# Substitutions in a nanobody designed against a PTS EIIA type-2 domain

Target, a PTS EIIA type-2 domain-containing protein from Lacticaseibacillus: MFALLKKQVLVNVELKDPSELTAIAKVASFAGEKLDLASQTLRSGFLASEASGARIVSGHIALTHASSPDVKKVEVVIVNFDAAIAWGENAQVDTVVGVIVPESADTDAAMQAVLGKLESWKA

Starting binder, a 116-residue nanobody: EVQLVESGGGQVETGGSLRLSCQASGSTSSIHRMAWFRQRPGKEREFVATIISSDGRTTYGSSVKGRFTISRDNAKSTVYLQMNSLKPEDTAVYYCYARRILLVSWGQGTQVTVSS

The predicted pose of the binder on its target:
């Protein structure tokens, strides 16, 4: 059901101690709250995604994912931070897109679908 | 797309005032926040002031607090920076900044020069 992707958005977020770790924790917390999911599980999944390599989109967006047995479809959260955050080895981001993928779904296909949707959501 | 055009820069004596304007065009209804940054000679770009689109809340850099005021005119999609009690250390290129969910836009910058 990738054609029906919906997003949950949190804007103007201030992190007390900005870092990749604190940003991921905030994304996981927001996703857990909005989707009624365990935020610690999401945090661990996002960190595992980053350990396999950062994905930077448009020079300032980090795209990350976590699998969850508790979602029936791909879910997307977007968090805007009010400051630049060092990400991976050499990137600076101010936006994190978290993709929560059902365990039954193809993660690569889900990520490609979200990449396609990001262009339409930039409007 | 959002395009930002700054105006109002120029030369002024210490203690003087200037008012900068930044007019946004394009997808302006999607802007969540606008801000001013500046780049002083030999320095990195630094935060000056921000205004939140939804409620008009403002925040200022410590070096300008009490002297500069950011404001907006939503009907014109324009933000302003009123700069009072200017000092030579305020000499910089001032940049307008707009934040959307997935996009950041910068203006080309306007020069402000404060003479002794």
């Amino acid at each position: 059901m990738f054609a029906l992707l919906k997003k949950q958005v949190l804007v103007n977020v201030e992190l007390k101690d900005p870092s990749e770790l604190t940003a991921i924790a905030k994304v996981a917390s927001f996703a857990g709250e909005k989707l009624d999911l365990a935020s610690q599980t999401l945090r661990s999944g996002f960190l595992a995604s980053e350990a396999s390599g950062a994905r930077i989109v448009s020079g300032h967006i980090a795209l990350t994912h976590a699998s969850s047995p508790d979602v029936k479809k791909v879910e997307v959260v977007i968090v805007n931070f009010d400051a630049a955050i060092a990400w991976g080895e050499n990137a600076q981001v101010d936006t994190v897109v978290g993709v929560i993928v059902p365990e039954s779904a193809d993660t690569d296909a889900a990520m490609q679908a979200v990449l396609g949707k990001l262009e339409s959501w930039k409007a | 797309e959002v395009q930002l055009v700054e105006s109002g820069g120029g030369q002024v004596e210490t203690g003087g005032s200037l008012r900068l304007s930044c007019q946004a065009s394009g997808s302006t209804s999607s802007i969540h926040r606008m801000a001013w940054f500046r780049q002083r000679p030999g320095k990195e770009r630094e935060f000056v002031a921000t205004i939140i689109s939804s409620d008009g809340r403002t925040t200022y850099g410590s070096s300008v607090k009490g002297r500069f005021t950011i404001s907006r005119d939503n009907a014109k999609s324009t933000v302003y920076l009123q700069m009072n009690s200017l000092k030579p250390e305020d000499t910089a290129v001032y940049y307008c900044y707009a934040r959307r969910i997935l996009l950041v836009s910068w203006g080309q910058g306007t020069q402000v020069t404060v003479s002794s």

The site comprised target strands (including Val9, Val11, Ile61, Ile78, Asn80 and Thr95), loops (Asp82, Asp94, Trp121 and Lys122) and the helical Leu118. The starting nanobody met it through CDR1 and CDR3. Numbering is sequential along each chain and follows no antibody scheme.

All structures and binding effects described here were computed, not measured. Each variant was made from, and compared with, the best design up to that point, called the reference. Substitutions always refer to the binder.

## 1. p.His32Lys and p.Arg33Met

In CDR1, His32 lay against target Val11, and Arg33 against target Asp82. With both replaced, computed binding rose sharply, and this variant became the reference.

Lys32 only grazed target Asn12, while Met33 brushed Asn12, Phe81 and Asp94. Binder Phe47, in the framework, gained contact with target Ala83 and Ala84, and binder Thr50 hydrogen-bonded to the Asp82 backbone. Binder Arg99 and Ile101 lost contact with target Thr95 and Ile78, respectively. The pair may have let the nanobody seat better, but neither substitution can be credited alone.

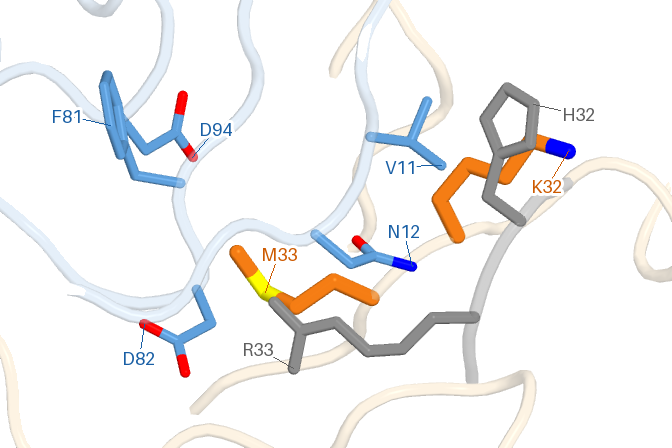
Substitutions p.His32Lys and p.Arg33Met near target Val11, Asn12 and Asp82, with old side chains gray, new ones orange and target residues blue. Each close-up shows one of several predicted models, with close polar atoms joined by dashes; a bond that most other predictions lack is treated as absent in the text.

## 2. p.Leu102Ile

Leu102 in CDR3 touched target Ile78, Leu118 and Trp121, and its backbone hydrogen-bonded to target His60. Isoleucine was predicted to be advantageous and was carried forward.

It kept those contacts and reached target Ile61. Both it and binder Leu103 formed backbone hydrogen bonds with target Ala123, and binder Ile101 met Trp121. The β-branched side chain probably fitted this hydrophobic pocket better and favored an extended backbone.

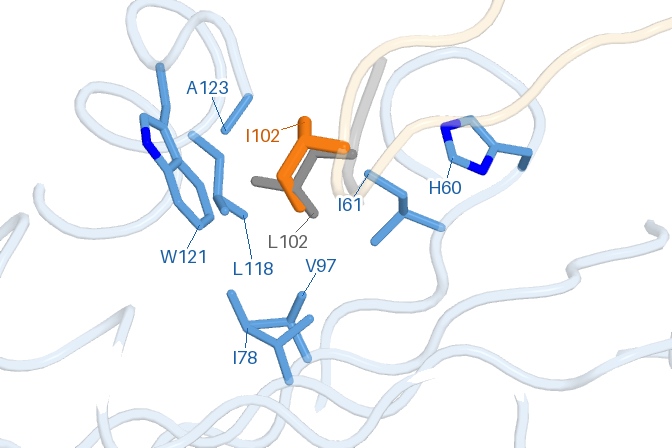
Substitution p.Leu102Ile beside target Ile61, Ile78, Leu118 and Trp121.

## 3. p.Arg57Ser and p.Arg99Leu

Arg57 in CDR2 formed salt bridges with target Glu14 and Asp82 and hydrogen-bonded to the Asn12 backbone. Arg99 in CDR3 formed a salt bridge with target Asp94, hydrogen-bonded to Asn12 and the Phe81 and Asp94 backbones, and touched His60 and Asn80.

The variant was far less likely to bind, by the model, and could not be placed reliably. Removing both positive charges from an acidic surface was the likely cause.

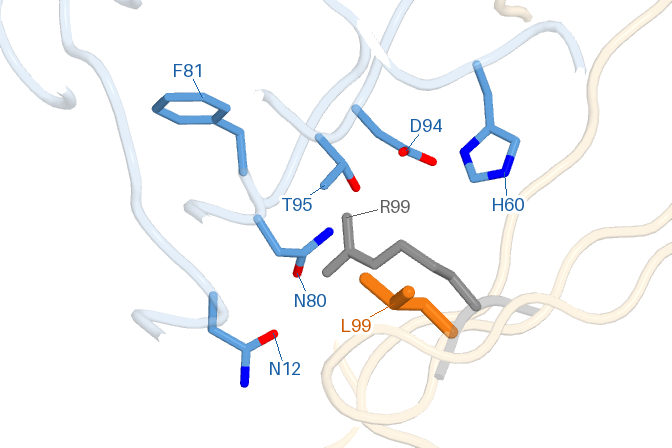
Substitution p.Arg99Leu near target Asn12, Phe81 and Asp94.

## 4. p.Arg57Ser and p.Leu103Ile

Arg57 paired with the target's Glu14 and Asp82, while Leu103 in CDR3 rested against its Lys122 and Ala123. The modelled interaction got weaker.

Ser57 made no lasting contact, and Ile103 kept Lys122 but lost Ala123. Binder Ser54 gained a hydrogen bond to target Asn12 as Arg99 lost its own. Either substitution could have contributed, but the milder decline than in variant 3 suggested that losing Arg99 had mattered there.

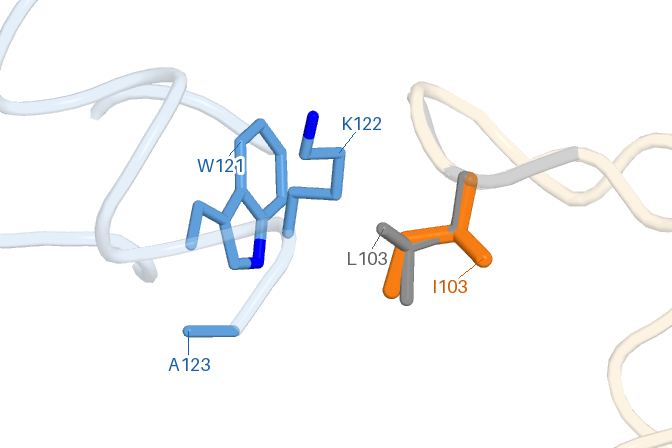
Substitution p.Leu103Ile beside target Trp121, Lys122 and Ala123.

## 5. p.Arg57Gln and p.Arg99Gln

Both salt-bridging arginines gave way to glutamine, which is polar but neutral. This was predicted to be severely damaging, and no dependable binding arrangement emerged. Hydrogen-bonding capacity apparently could not replace their charge and reach.

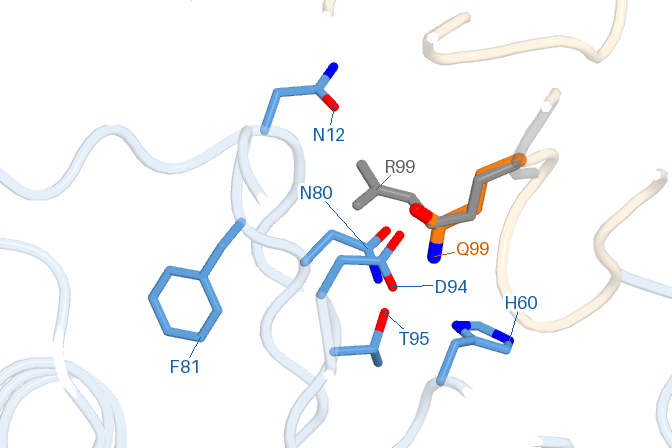
Substitution p.Arg99Gln near target Asn12 and Asp94, overlaid on the reference pose.

## 6. p.Leu103Gly

Leu103 touched target Lys122 and was hydrogen-bonded, backbone to backbone, with Ala123. Computed binding fell steeply with glycine, leaving the complex uncertain. Glycine retains the bonding atoms, so lost side-chain contact or added flexibility was probably responsible.

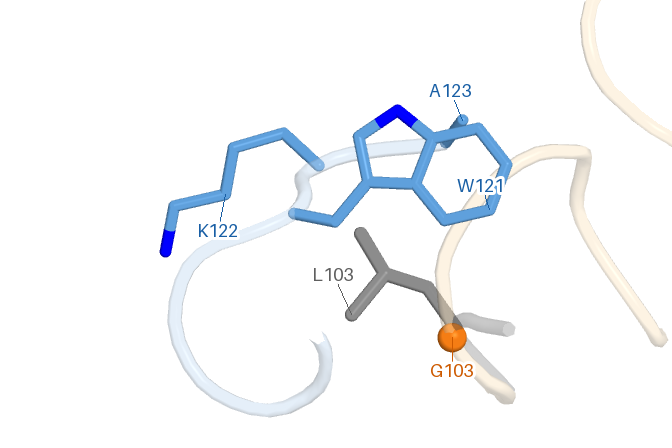
Substitution p.Leu103Gly near target Lys122 and Ala123, overlaid on the reference pose.

## 7. p.Ser30Gly

Ser30 in CDR1 had no persistent partner on the target. Glycine was predicted to be tolerated, with essentially no change, and the reference stood. Gly30 also stayed clear of the target, which probably explained this, although binder Arg57 lost some contact with target Glu14.

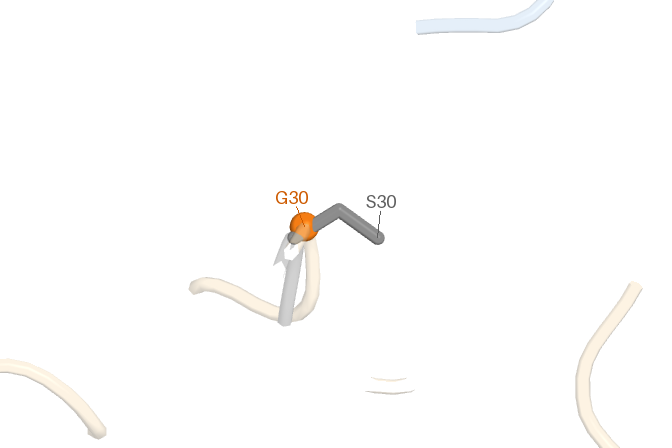
Substitution p.Ser30Gly, with no target residue near enough to be drawn.

## 8. p.Arg57Phe and p.Arg99Lys

An aromatic ring replaced the arginine facing target Glu14 and Asp82, and lysine replaced the one facing Asp94. The variant was expected to be a much weaker binder, and its position was unresolved. Lysine retains the charge but lacks arginine's branched hydrogen-bonding group; its effect could not be separated from phenylalanine's.

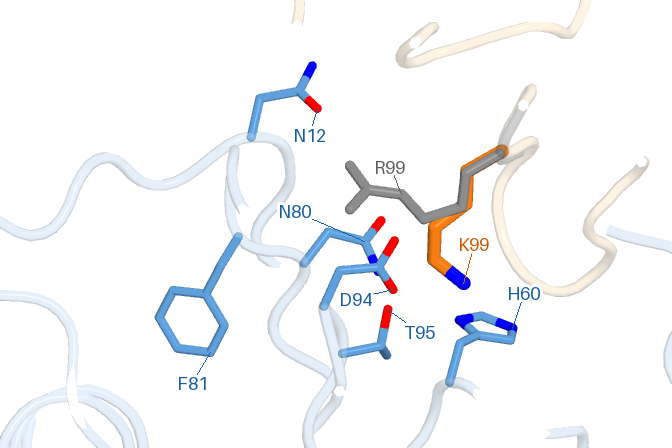
Substitution p.Arg99Lys near target Asn12 and Asp94, overlaid on the reference pose.

## 9. p.Ile52Phe and p.Arg99Gln

Ile52 in CDR2 lay against target Asn12 and Asp82, and Arg99 paired with target Asp94. The modelled interaction became far weaker, with no reliable placement, even though Arg57 remained. Crowding by the ring, loss of the salt bridge, or both could have been responsible.

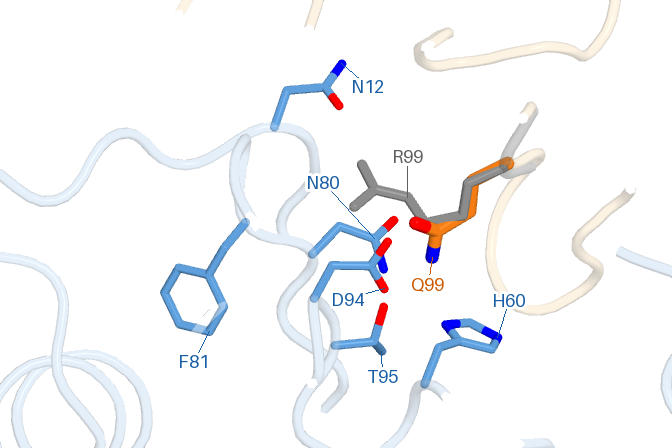
Substitution p.Arg99Gln near target Phe81 and Asp94, overlaid on the reference pose.

## 10. p.Leu103Tyr

Tyrosine replaced the leucine adjoining target Lys122 and Ala123. Computed binding held about level, and the reference was retained.

Tyr103 kept the Lys122 contact and the backbone bond to Ala123, while binder Arg99 lost its bond to the target Asp94 backbone. Taken with variant 6, this suggested that the position benefited from a substantial side chain but accepted different shapes.

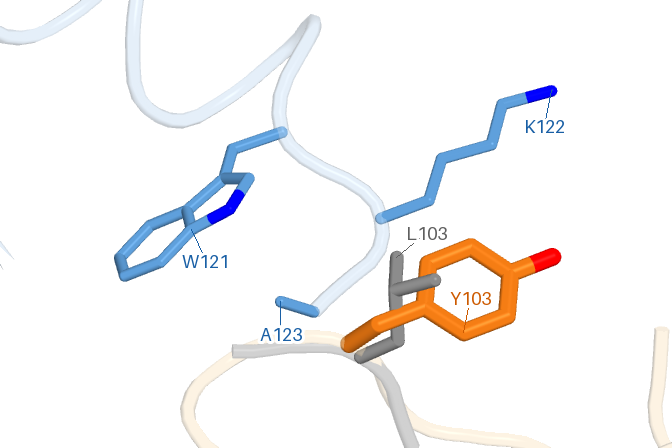
Substitution p.Leu103Tyr beside target Trp121, Lys122 and Ala123.

## 11. p.Ser30Gly and p.Thr50Ala

Ser30 stood clear of the target, whereas Thr50 in CDR2 touched target Asp82 and hydrogen-bonded to its backbone. The variant was expected to be a stronger binder and became the reference, with both substitutions.

Gly30 remained unengaged and Ala50 only grazed Asp82. However, binder Met33 and Thr59 now met Asp82, with Thr59 taking over the hydrogen bond, while Arg99 lost its bond to the target Asp94 backbone. Since p.Ser30Gly alone had been neutral, alanine probably supplied the gain by making room for its neighbors.

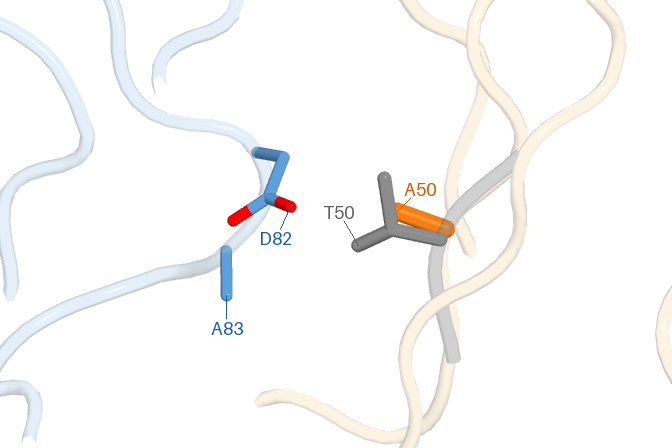
Substitution p.Thr50Ala beside target Asp82 and Ala83.

## 12. p.Arg99Trp

Arg99 linked the target's Asn12, His60, Asn80, Phe81 and Asp94. Tryptophan was predicted to be highly damaging.

It touched only Asn80, and the nanobody moved, separating binder Lys32 from target Val11 and Asn12, and binder Met33 from Asp82. A bulky, neutral ring apparently could not sustain this polar network.

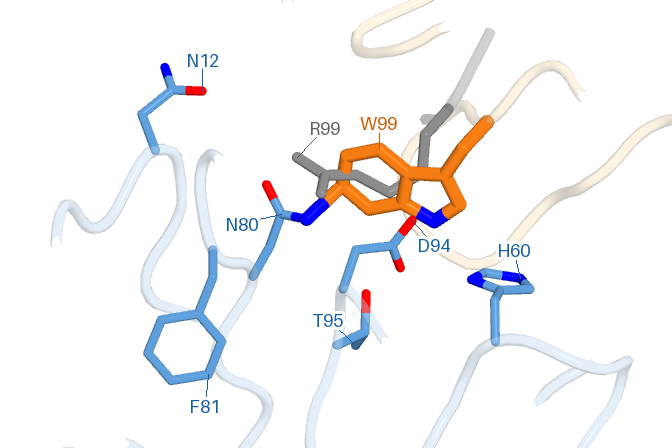
Substitution p.Arg99Trp near target Asn12, Asn80 and Asp94.

## 13. p.Ala50Thr and p.Leu103Ser

Ala50 skimmed target Asp82, and Leu103 lay against target Lys122 and Ala123. This variant was less likely to bind, by the model.

Thr50 regained its hydrogen bond, but binder Met33 and Thr59 lost Asp82, reversing the gains of variant 11. Ser103 kept the Ala123 backbone bond and the Lys122 contact, and added a bond to the Lys122 backbone. Threonine may therefore have explained the decline, although serine's share was unknown.

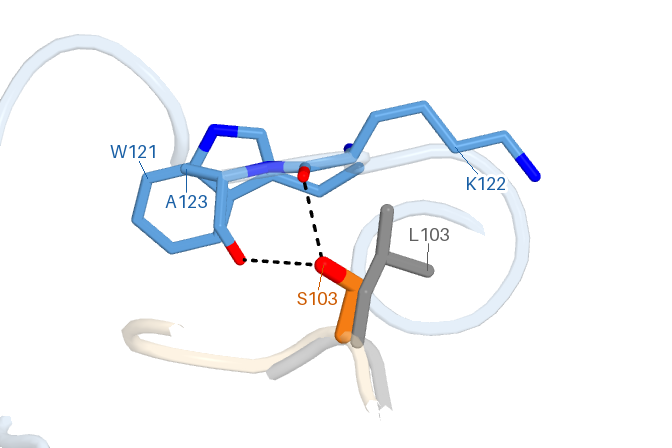
Substitution p.Leu103Ser beside target Lys122 and Ala123.

## 14. p.Met33Lys and p.Arg57Met

Met33 touched target Asp82, with which Arg57 formed a salt bridge. Computed binding dropped greatly, and the model found no convincing complex. A positive charge at position 33 apparently could not stand in for Arg57, and may itself have been unfavorable.

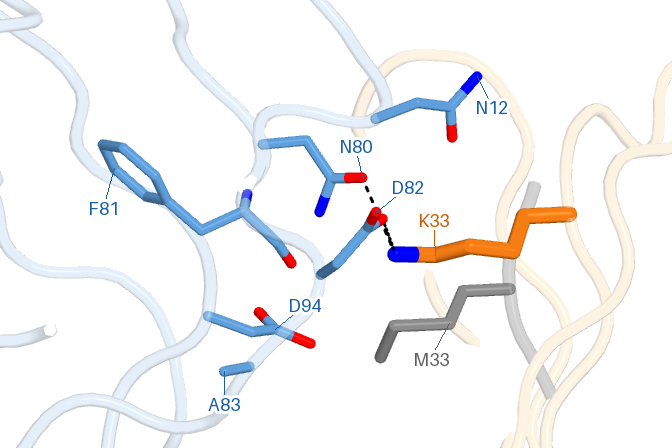
Substitution p.Met33Lys near target Asn12, Asp82 and Asp94.

## 15. p.Arg57Leu and p.Thr59Asp

Arg57 and Thr59, both in CDR2, engaged target Asp82 through its charge and its backbone, respectively. The variant was expected to be a far weaker binder and had no well-defined placement. Removing a positive charge while adding a negative one probably turned attraction to Asp82 into repulsion.

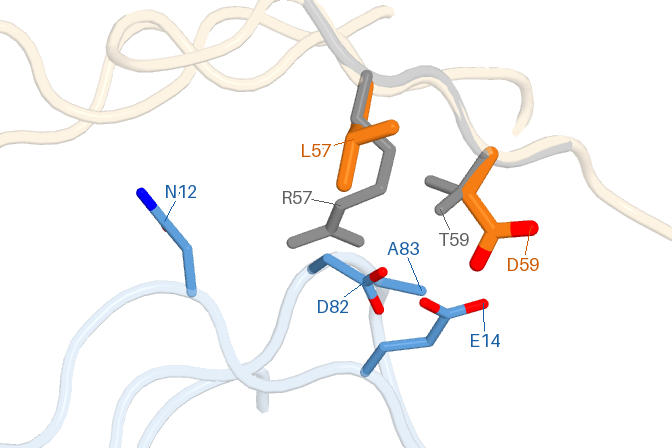
Substitutions p.Arg57Leu and p.Thr59Asp near target Glu14 and Asp82, overlaid on the reference pose.

## 16. p.Ile102Gly

Ile102 occupied the pocket formed by target Ile61, Ile78, Leu118 and Trp121. With glycine, the modelled interaction weakened drastically and the binding mode became uncertain. The substitution presumably emptied the pocket and loosened the backbone that bonded to target His60 and Ala123.

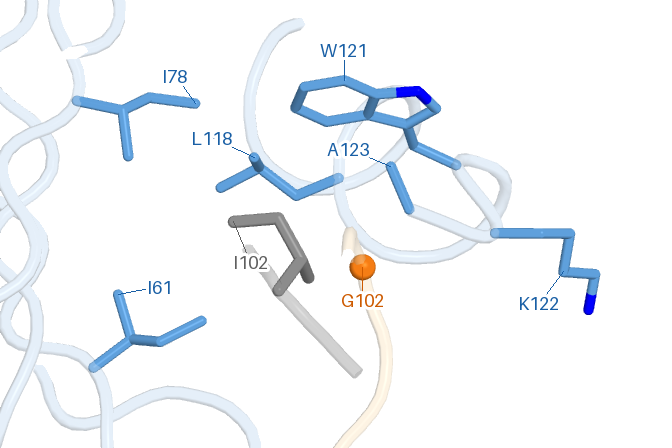
Substitution p.Ile102Gly near target Ile61, Ile78, Leu118 and Trp121, overlaid on the reference pose.

## 17. p.Arg57Phe

Arg57, bonded to target Asp82 and the Asn12 backbone, was replaced on its own. Phenylalanine made binding much less likely, by the model, and no trustworthy arrangement was found. The ring can make neither bond. Because serine had been less harmful in variant 4, hydrophobic bulk may have added to the cost.

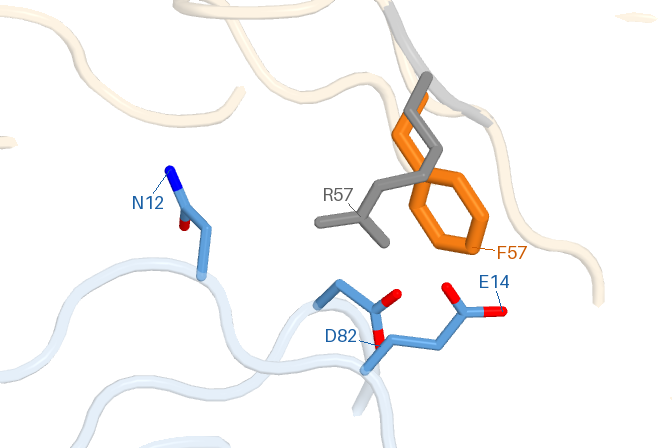
Substitution p.Arg57Phe near target Asn12, Glu14 and Asp82, overlaid on the reference pose.

## 18. p.Arg99Lys and p.Ile102Pro

Arg99 paired with target Asp94, while Ile102 filled the hydrophobic pocket and bonded to target His60 and Ala123. The combination was predicted to be very damaging, leaving the complex unresolved. Proline lacks a backbone amide hydrogen and lysine offers fewer hydrogen-bond donors than arginine, so either could have disrupted CDR3's hold.

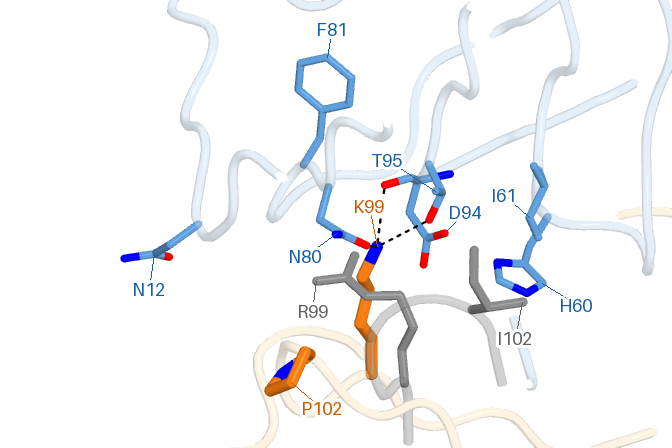
Substitutions p.Arg99Lys and p.Ile102Pro near target His60, Ile61 and Asp94.

## The best design and what the target favors

Variant 11 was the best overall, carrying p.Ser30Gly, p.His32Lys, p.Arg33Met, p.Thr50Ala and p.Leu102Ile. It was expected to be a far stronger binder than the starting design, and its interface was modelled with confidence.

Final binder: EVQLVESGGGQVETGGSLRLSCQASGSTSGIKMMAWFRQRPGKEREFVAAIISSDGRTTYGSSVKGRFTISRDNAKSTVYLQMNSLKPEDTAVYYCYARRIILVSWGQGTQVTVSS

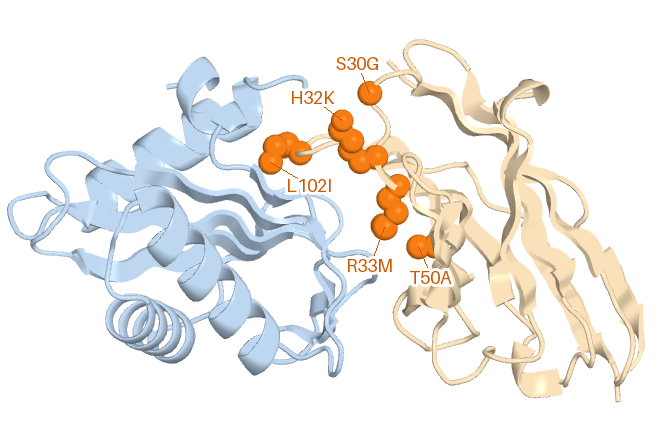
The final complex, with the target pale blue, the binder pale orange and side chains differing from the start as orange spheres.

The predictions favored arginine at binder positions 57 and 99, facing target Asp82 and Asp94. Every variant lacking either had lower computed binding, although only p.Arg57Phe and p.Arg99Trp were tested alone.

In CDR3, they also favored a branched hydrophobic residue at 102, isoleucine over leucine, for the target's Ile61, Ile78, Leu118 and Trp121. Leucine or tyrosine suited position 103, beside target Lys122 and Ala123. Along the target loop from Asp82 to Ala84, the preferred arrangement had a small residue at binder position 50, Met33 and Thr59 against Asp82, and framework Phe37 and Phe47 against the alanines. Lys32, beside target Val11 and Asn12, was favored jointly with Met33, while position 30 appeared to matter little.

The predictions argued against aromatic replacements for either arginine and against glycine at 102 or 103. On evidence from paired substitutions only, they also discouraged proline at 102 and a negative charge beside target Asp82.